# A nanobody interface on a pyridoxamine 5'-phosphate oxidase family protein

The target is a pyridoxamine 5'-phosphate oxidase family protein from the Terrabacteria group, and the sequence used may represent a single domain.

Target sequence: MILKRYGAPTPTRLDSVHTRGVTIERRSRRVSSDQLDRLARRLMNSSPLCSLATVWPGGRPHINHMYFAWGGPFEIVWISDTDSRHSRNLAAKPAAAITIYDSHQTWGRPDRGIQLFGTAGVVTGGAAEQAARAYSARFPYEPSGPDTYPFYRFRPREVKLFYERILGAGTLVSAKVTRDGLAWARTEVFI

The binder is a nanobody of 120 residues, numbered sequentially along the chain rather than by an antibody scheme.

Starting nanobody: QVQLQESGGGLVQPGGSLRLSCAASGSITFILSMGWYRQAPGKQREQVATINSVGNAEYADSVKGRFTISRDNAKNTVYLQMNSLKPEDTAVYYCNAFVLTKSGYVITSWGQGTQVTVSS

Predicted starting complex, target first:
């Protein structure tokens, strides 16, 4: 159980918000930036694949899988044909979300995963070189023929992560992305 | 925009050795990987060995233990040391590279190929 209920509760003095059979506690317990950084780095490395969410011009969601590399404050890089659906979506509207999770989790055992929210687009110059270095260090390359592709970069503004073995069951932590790493925003416990 | 020049092929007896070289030149910002592929008559091109920018290599099962790929990043050059050569290694060997060019795009470039013939 790691689903959170969307909707901003009115600030209250209560420790919990009760909704139809699910208890959500907003706790003041902070998670240090060092611990958030360590957990997020483990999550970024937990799979070579991510799922990218983009938006069609009419507002319809789109999702695709892609191999990715990463660096800096959790920036994600990949190569794509600019004519792909997700690339065309990003050219029109750069808002994006990415999720990375361990697809080999066993039902009933502690889960972990990370969701990242921000923007993405094509990179050039020094940013493209940085993307190429990260990508090359992570993946062997296979020839794709004569086609040419740019690097894309996703820059997160906010992350949400769960890491039940470390943070506890049903615990979701939100953080803002800063130049120096992650800054705790809130902790939600779903009971 | 990127040229690859292979050298080192030739005729060798079974059990012999050859060393292939491939130098990349042109509009290069960064070489993500280099590798060797081969194509025998009537067969599809197959991967032989690849090496990324930090030196991690992958090999086809048929050449493991006999072939070694290495890379000199300062010279933009990749090598293939081929030992214990067998008649079934006879093929045209192609170098390739995955390159970030100065225009900001990633391309794949191929060499013209060099013939390796293993025959008694």
């Amino acid at each position: 159980m790691i689903l959170k209920r969307y909707g901003a509760p009115t600030p209250t003095r209560l420790d919990s918000v009760h909704t139809r059979g699910v208890t959500i506690e907003r706790r003041s317990r902070r998670v240090s930036s060092d611990q958030l950084d360590r957990l997020a780095r483990r999550l970024m490395n937990s799979s070579p694949l991510c799922s990218l969410a983009t938006v069609w011009p009419g507002g319809r969601p789109h999702i695709n899988h892609m191999y990715f590399a990463w660096g800096g404050p959790f920036e994600i890089v990949w190569i794509s044909d600019t004519d792909s659906r997700h690339s065309r979506n990003l050219a029109a509207k750069p808002a994006a979300a990415i999720t990375i999770y361990d697809s080999h989790q066993t039902w009933g055992r502690p889960d972990r995963g990370i969701q990242l929210f921000g923007t993405a687009g094509v990179v050039t110059g020094g940013a493209a070189e940085q993307a190429a270095r990260a990508y090359s260090a992570r993946f062997p390359y296979e020839p794709s023929g004569p086609d040419t592709y740019p690097f894309y970069r996703f820059r997160p503004r906010e992350v949400k992560l769960f890491y039940e073995r470390i943070l506890g069951a049903g615990t979701l932590v939100s953080a803002k992305v800063t130049r120096d790493g992650l800054a705790w925003a809130r902790t939600e416990v779903f009971i | 925009q990127v040229q690859l020049q292979e050298s080192g092929g030739g005729l060798v007896q079974p059990g012999g050795s050859l060393r292939l070289s491939c130098a990349a030149s042109g509009s290069i910002t960064f070489i993500l990987s280099m590798g060797w592929y081969r194509q025998a008559p009537g067969k599809q091109r197959e991967q032989v060995a690849t090496i990324n920018s930090v030196g991690n290599a992958e090999y086809a099962d048929s050449v493991k233990g006999r072939f070694t790929i290495s890379r000199d990043n300062a010279k933009n050059t990749v090598y293939l040391q081929m030992n214990s050569l067998k008649p079934e290694d006879t093929a045209v060997y192609y170098c390739n590279a995955f390159v970030l060019t100065k225009s900001g795009y990633v391309i794949t470039s191929w060499g013209q190929g060099t013939q390796v013939t293993v025959s008694s």

The site comprises a target helix spanning Ala128 to Ala137, the loops on either side, and the strand residues Ile79 and Phe151. All structures and changes in binding described here come from computational prediction, not from laboratory measurement. Each mutant is built on the running best and compared with it.

## CDR contacts along the helix and the following loop

The double mutant S53A, L100F ranks far lower than the starting design. Originally, the binder's Ser53 hydrogen bonds to target Ser136 through both backbone and side chain, while its Leu100 lies against Ala128, Glu129 and Ala132 of the helix. Alanine removes a hydroxyl and phenylalanine adds bulk. Either could be responsible, and the mutant yields no reliable bound structure that might separate them.

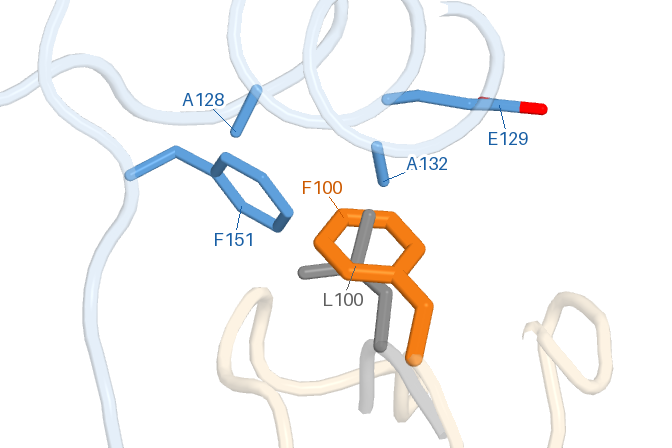
L100F is shown near Ala128, Glu129, Ala132 and Phe151, with the old side chain gray, the new one orange and target residues blue. Only one of the repeated predictions is pictured each time, with dashes for its possible hydrogen bonds; the description keeps to bonds found in a majority of the models.

With N52Y and F98V, predicted binding is much weaker. The binder's Asn52 hydrogen bonds to the backbone of target Ser136, whereas tyrosine reaches Pro140 and bonds to Glu142. Val98 keeps the contact Phe98 made with target Tyr141 but exchanges Ile79 for Pro143. Elsewhere, binder Leu32 loses Ala132, Phe151 and its backbone bond to Ser136, and binder Glu58 approaches the like-charged Glu142. The nanobody appears to shift from helix to loop, where its new contacts do not compensate.

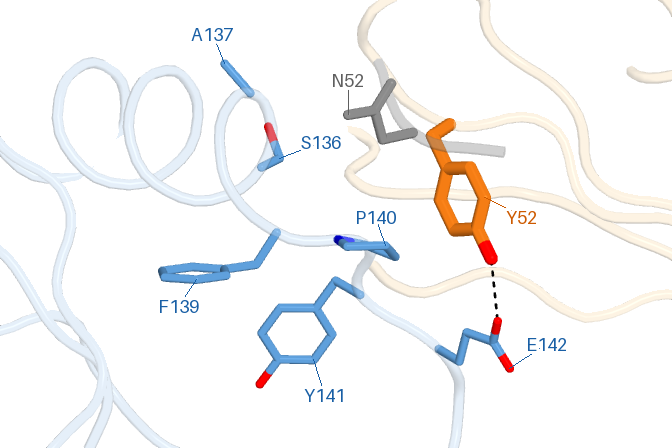
N52Y is shown with target Ser136, Pro140, Tyr141 and Glu142.

Combining S33K with I107L is expected to hurt. The binder's Ser33 only grazes target Tyr141, but lysine lies along Tyr141 and Glu142 and hydrogen bonds to the backbone of Pro140 and Tyr141. Leu107 meets target Thr148 as isoleucine did. These contacts do not explain the decline, although confining a flexible, charged lysine may carry a cost.

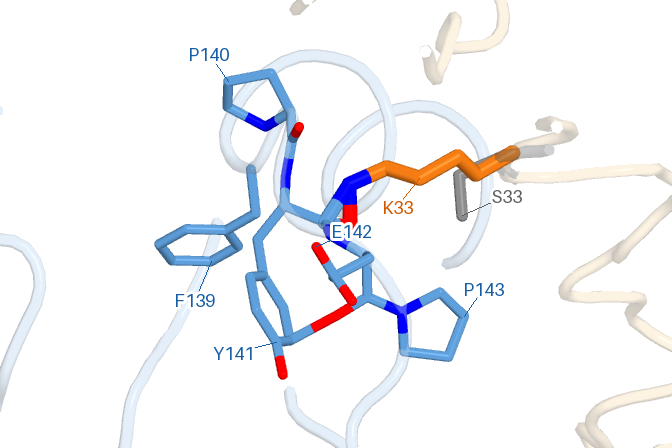
S33K is shown beside the target loop from Phe139 to Pro143.

N52R alone also ranks lower. Arginine gives up the asparagine's bond to the target Ser136 backbone, bonding instead to that of Ala137 and resting on Phe139 and Pro140. As with tyrosine, the longer side chain finds other partners, which suggests that the short reach of asparagine suits this position.

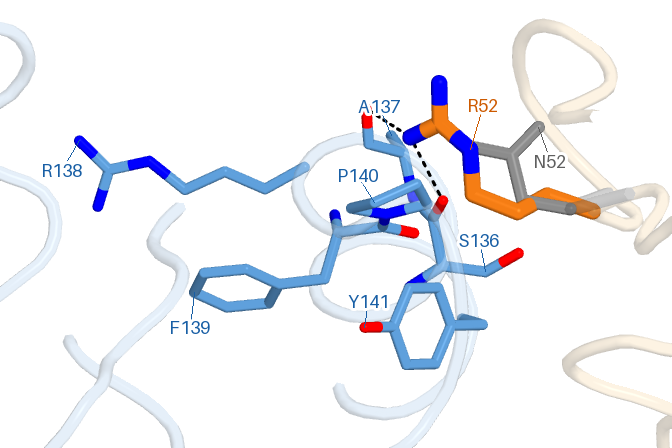
N52R is shown with target residues Ser136 to Tyr141.

## Side chains around Ala132 and Ser136

Predicted binding falls sharply with L32W. In the starting design, which remains the running best, binder Leu32 sits among target Ala132, Ser136 and Phe151 and forms a backbone hydrogen bond to Ser136. The mutant cannot be placed on the target with confidence. A plausible reading is that the indole ring is too large for the space leucine fills.

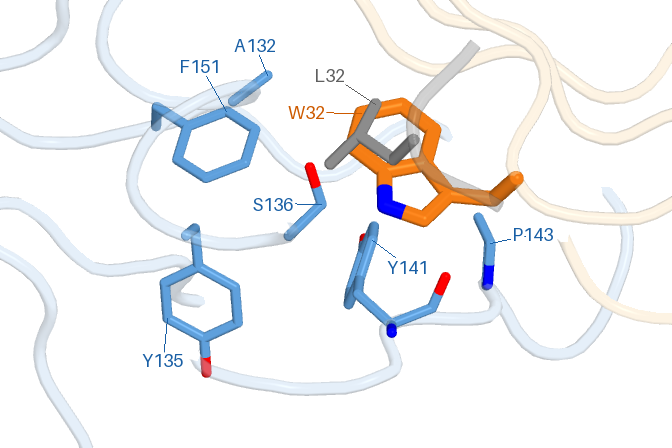
L32W is shown among target Ala132, Tyr135, Ser136 and Phe151.

The mutant carrying L32F and G104S ranks far lower, again without a dependable complex. Phenylalanine may crowd the Leu32 site as tryptophan seems to. However, binder Gly104, which only brushes target Pro150, changes at the same time, so the ring's effect is not isolated.

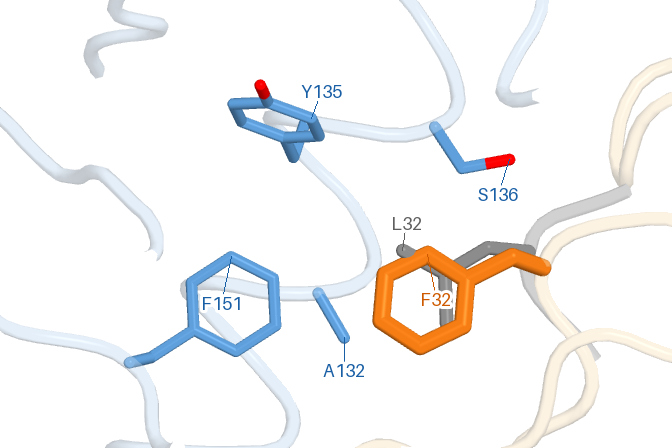
L32F is shown near target Ala132, Tyr135, Ser136 and Phe151.

F30Q is expected to hurt considerably. The binder's Phe30 lies across Ala132, Arg133 and Ser136 on the target helix, and the glutamine mutant has no trustworthy binding mode. A flat, nonpolar ring probably covers this surface in a way that a flexible amide cannot.

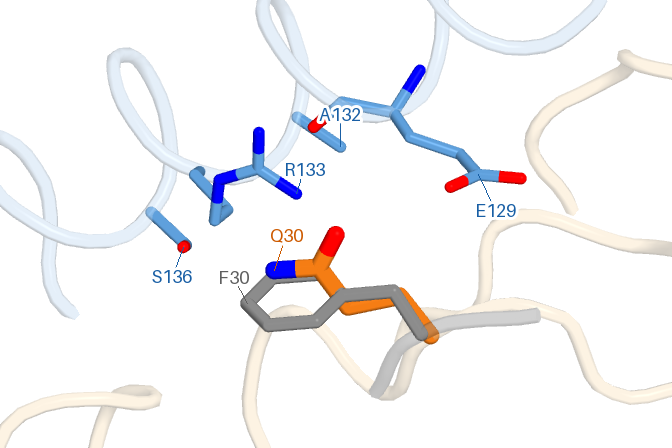
F30Q is shown against target Glu129, Ala132, Arg133 and Ser136.

For S53L, predicted binding is much weaker, and the placement of the nanobody is uncertain. Leucine cannot reproduce the side-chain hydrogen bond from binder Ser53 to target Ser136. It may also be too large, but the missing hydroxyl is the feature it shares with the earlier alanine.

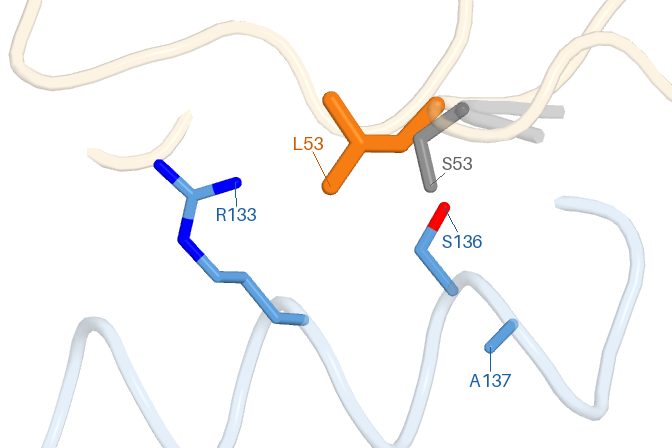
S53L is shown with target Arg133, Ser136 and Ala137.

## The edges of the CDR2 and CDR3 footprints

The N56Q mutant ranks higher and becomes the running best. Binder Asn56 has no persistent contact with the target, while glutamine, longer by one methylene, just reaches Ala137 at the end of the helix. So light a touch does not clearly account for the gain.

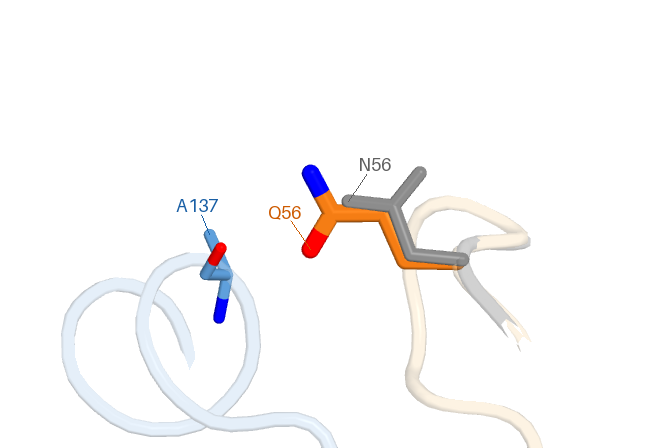
N56Q is shown near target Ala137.

Adding E58V and I107T is expected to help, and both are carried forward with Gln56. In the running best, binder Glu58 rests on target Pro140 and Tyr141. Valine retains only Pro140, offering the proline ring a nonpolar partner and removing a charge near a loop that carries Glu142. Thr107 keeps the isoleucine's contact with target Thr148 and adds a hydrogen bond to it, while binder Leu32 loses touch with Phe151. Either mutation could underlie the improvement.

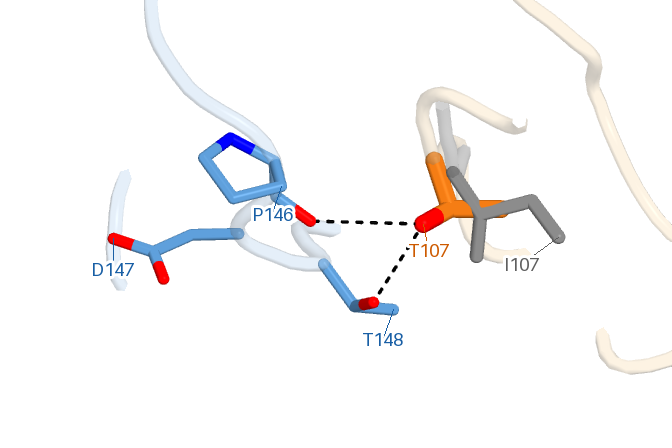
I107T is shown beside target Pro146, Asp147 and Thr148.

## The helix face and its neighboring loops

Together, L32I and S33D make predicted binding much weaker. Binder Ile32 preserves the leucine's contacts with target Ala132 and Ser136, including the backbone bond, but trades Tyr135 for Phe151. Asp33 presses on target Tyr141, which serine only skimmed, and binder Thr107 no longer packs against Thr148. These modest changes do not readily explain so large a loss. An acid near target Glu142 and the altered branching at position 32 are both possible causes.

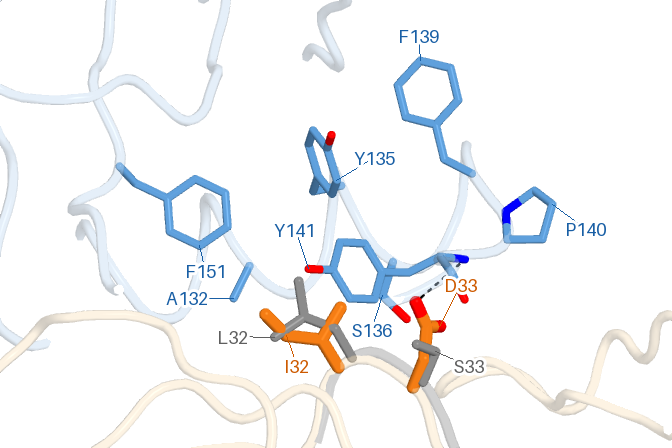
L32I and S33D are shown with target Ala132, Tyr135, Ser136, Pro140, Tyr141 and Phe151.

F30H with N52Q ranks far below the running best and gives no credible complex. Histidine keeps a ring where binder Phe30 covers the helix, but a smaller, more polar one. Glutamine keeps the amide of binder Asn52, which bonds to the Ser136 backbone and now also touches Pro140, but extends its reach. Both interpretations fit the earlier mutants, though the individual effects are unresolved.

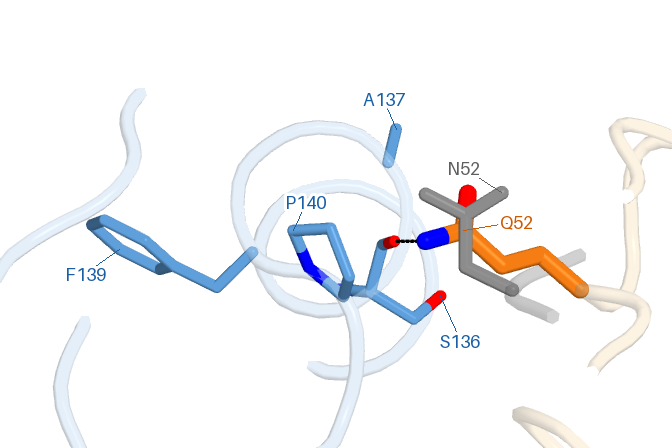
N52Q is shown with target Ser136, Ala137, Phe139 and Pro140.

The pair L100F and G104A is expected to hurt substantially. Binder Phe100 retains the leucine's contacts with target Ala128, Glu129 and Ala132 and adds Phe151. Ala104 lightly touches Gly125 and Ala128, where glycine brushed Ala128 and Pro150. Meanwhile, binder Leu32 loses Tyr135 and binder Thr107 loses its packing on Thr148. The ring may be accommodated at the expense of other contacts, although alanine could also contribute.

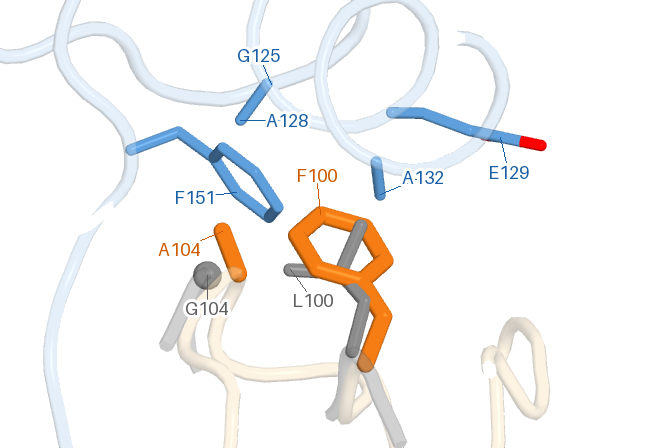
L100F and G104A are shown with target Gly125, Ala128, Glu129, Ala132 and Phe151.

On its own, L100Y ranks far lower. Tyrosine touches target Ala128 and Phe151 but gives up the contacts that binder Leu100 makes with Glu129 and Ala132. Taken with both phenylalanine mutants, this suggests that a rigid aromatic ring fits this part of the helix less well than leucine does.

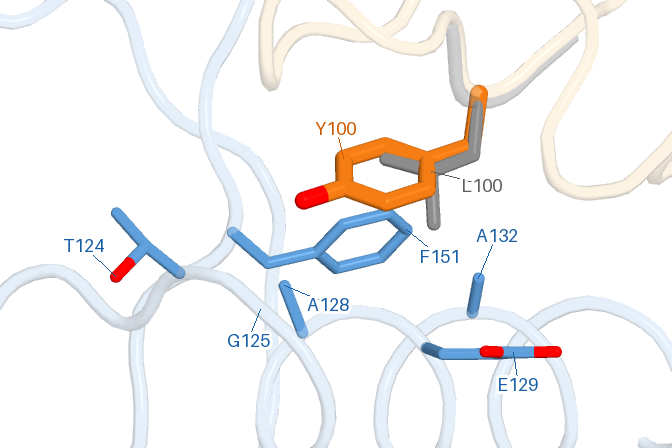
L100Y is shown near target Ala128, Glu129, Ala132 and Phe151.

With G104S and Y105R, predicted binding is stronger, and the mutant becomes the running best. Unlike the glycine it replaces, binder Ser104 packs against target Thr124 and hydrogen bonds to the backbone of Gly125. Arg105 contacts only Tyr149, whereas tyrosine covered Thr148, Tyr149 and Pro150, and binder Leu100 gains Phe151. The serine bond is a plausible source of the gain, but arginine's share is unknown. The earlier decline with L32F and G104S now seems more likely to reflect the phenylalanine.

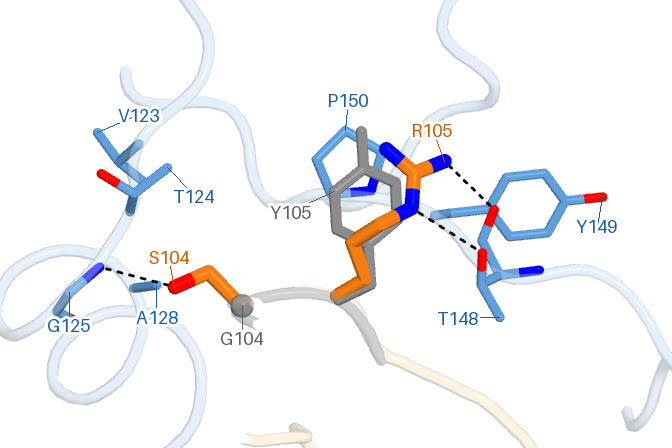
G104S and Y105R are shown with target Thr124, Gly125, Thr148, Tyr149 and Pro150.

## The complete interface

The best design overall carries N56Q, E58V, G104S, Y105R and I107T. It ranks far higher than the starting nanobody, and its interface is predicted with confidence.

Final nanobody: QVQLQESGGGLVQPGGSLRLSCAASGSITFILSMGWYRQAPGKQREQVATINSVGQAVYADSVKGRFTISRDNAKNTVYLQMNSLKPEDTAVYYCNAFVLTKSSRVTTSWGQGTQVTVSS

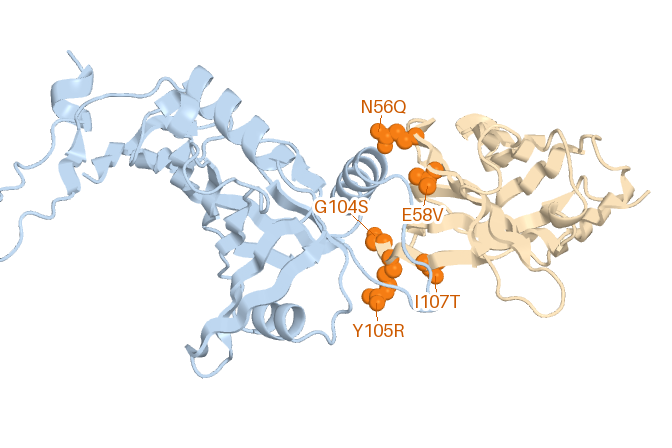
The final complex is shown with the target pale blue, the binder pale orange and the mutated side chains as orange spheres.

The predictions favor a binder that fits closely to the target helix around Ala132 and Ser136. On the binder, this means a nonpolar aromatic ring at position 30 and leucine at positions 32 and 100, near target Phe151. It also means the short, polar Asn52 and Ser53, which hydrogen bond to Ser136. Binder Phe98 against Ile79 and the backbone pairing of Val106 with Tyr149 persist from the start, although neither is tested alone.

The gains arise at the margins. The predictions favor glutamine at binder position 56 and, as pairs, Val58 with Thr107 and Ser104 with Arg105. These place a small nonpolar group on target Pro140 and small hydroxyl-bearing side chains by Thr148 and Gly125, though the final model shows Thr107 packing without its hydrogen bond.

The changes to avoid are aromatic rings at binder positions 32 and 100, polar replacements for Phe30, longer side chains at 52 and loss of the hydroxyl at 53. Charge at 33 also appears unfavorable, on the evidence of double mutants only. Additional contacts do not by themselves improve predicted binding, particularly when existing contacts with the helix are lost.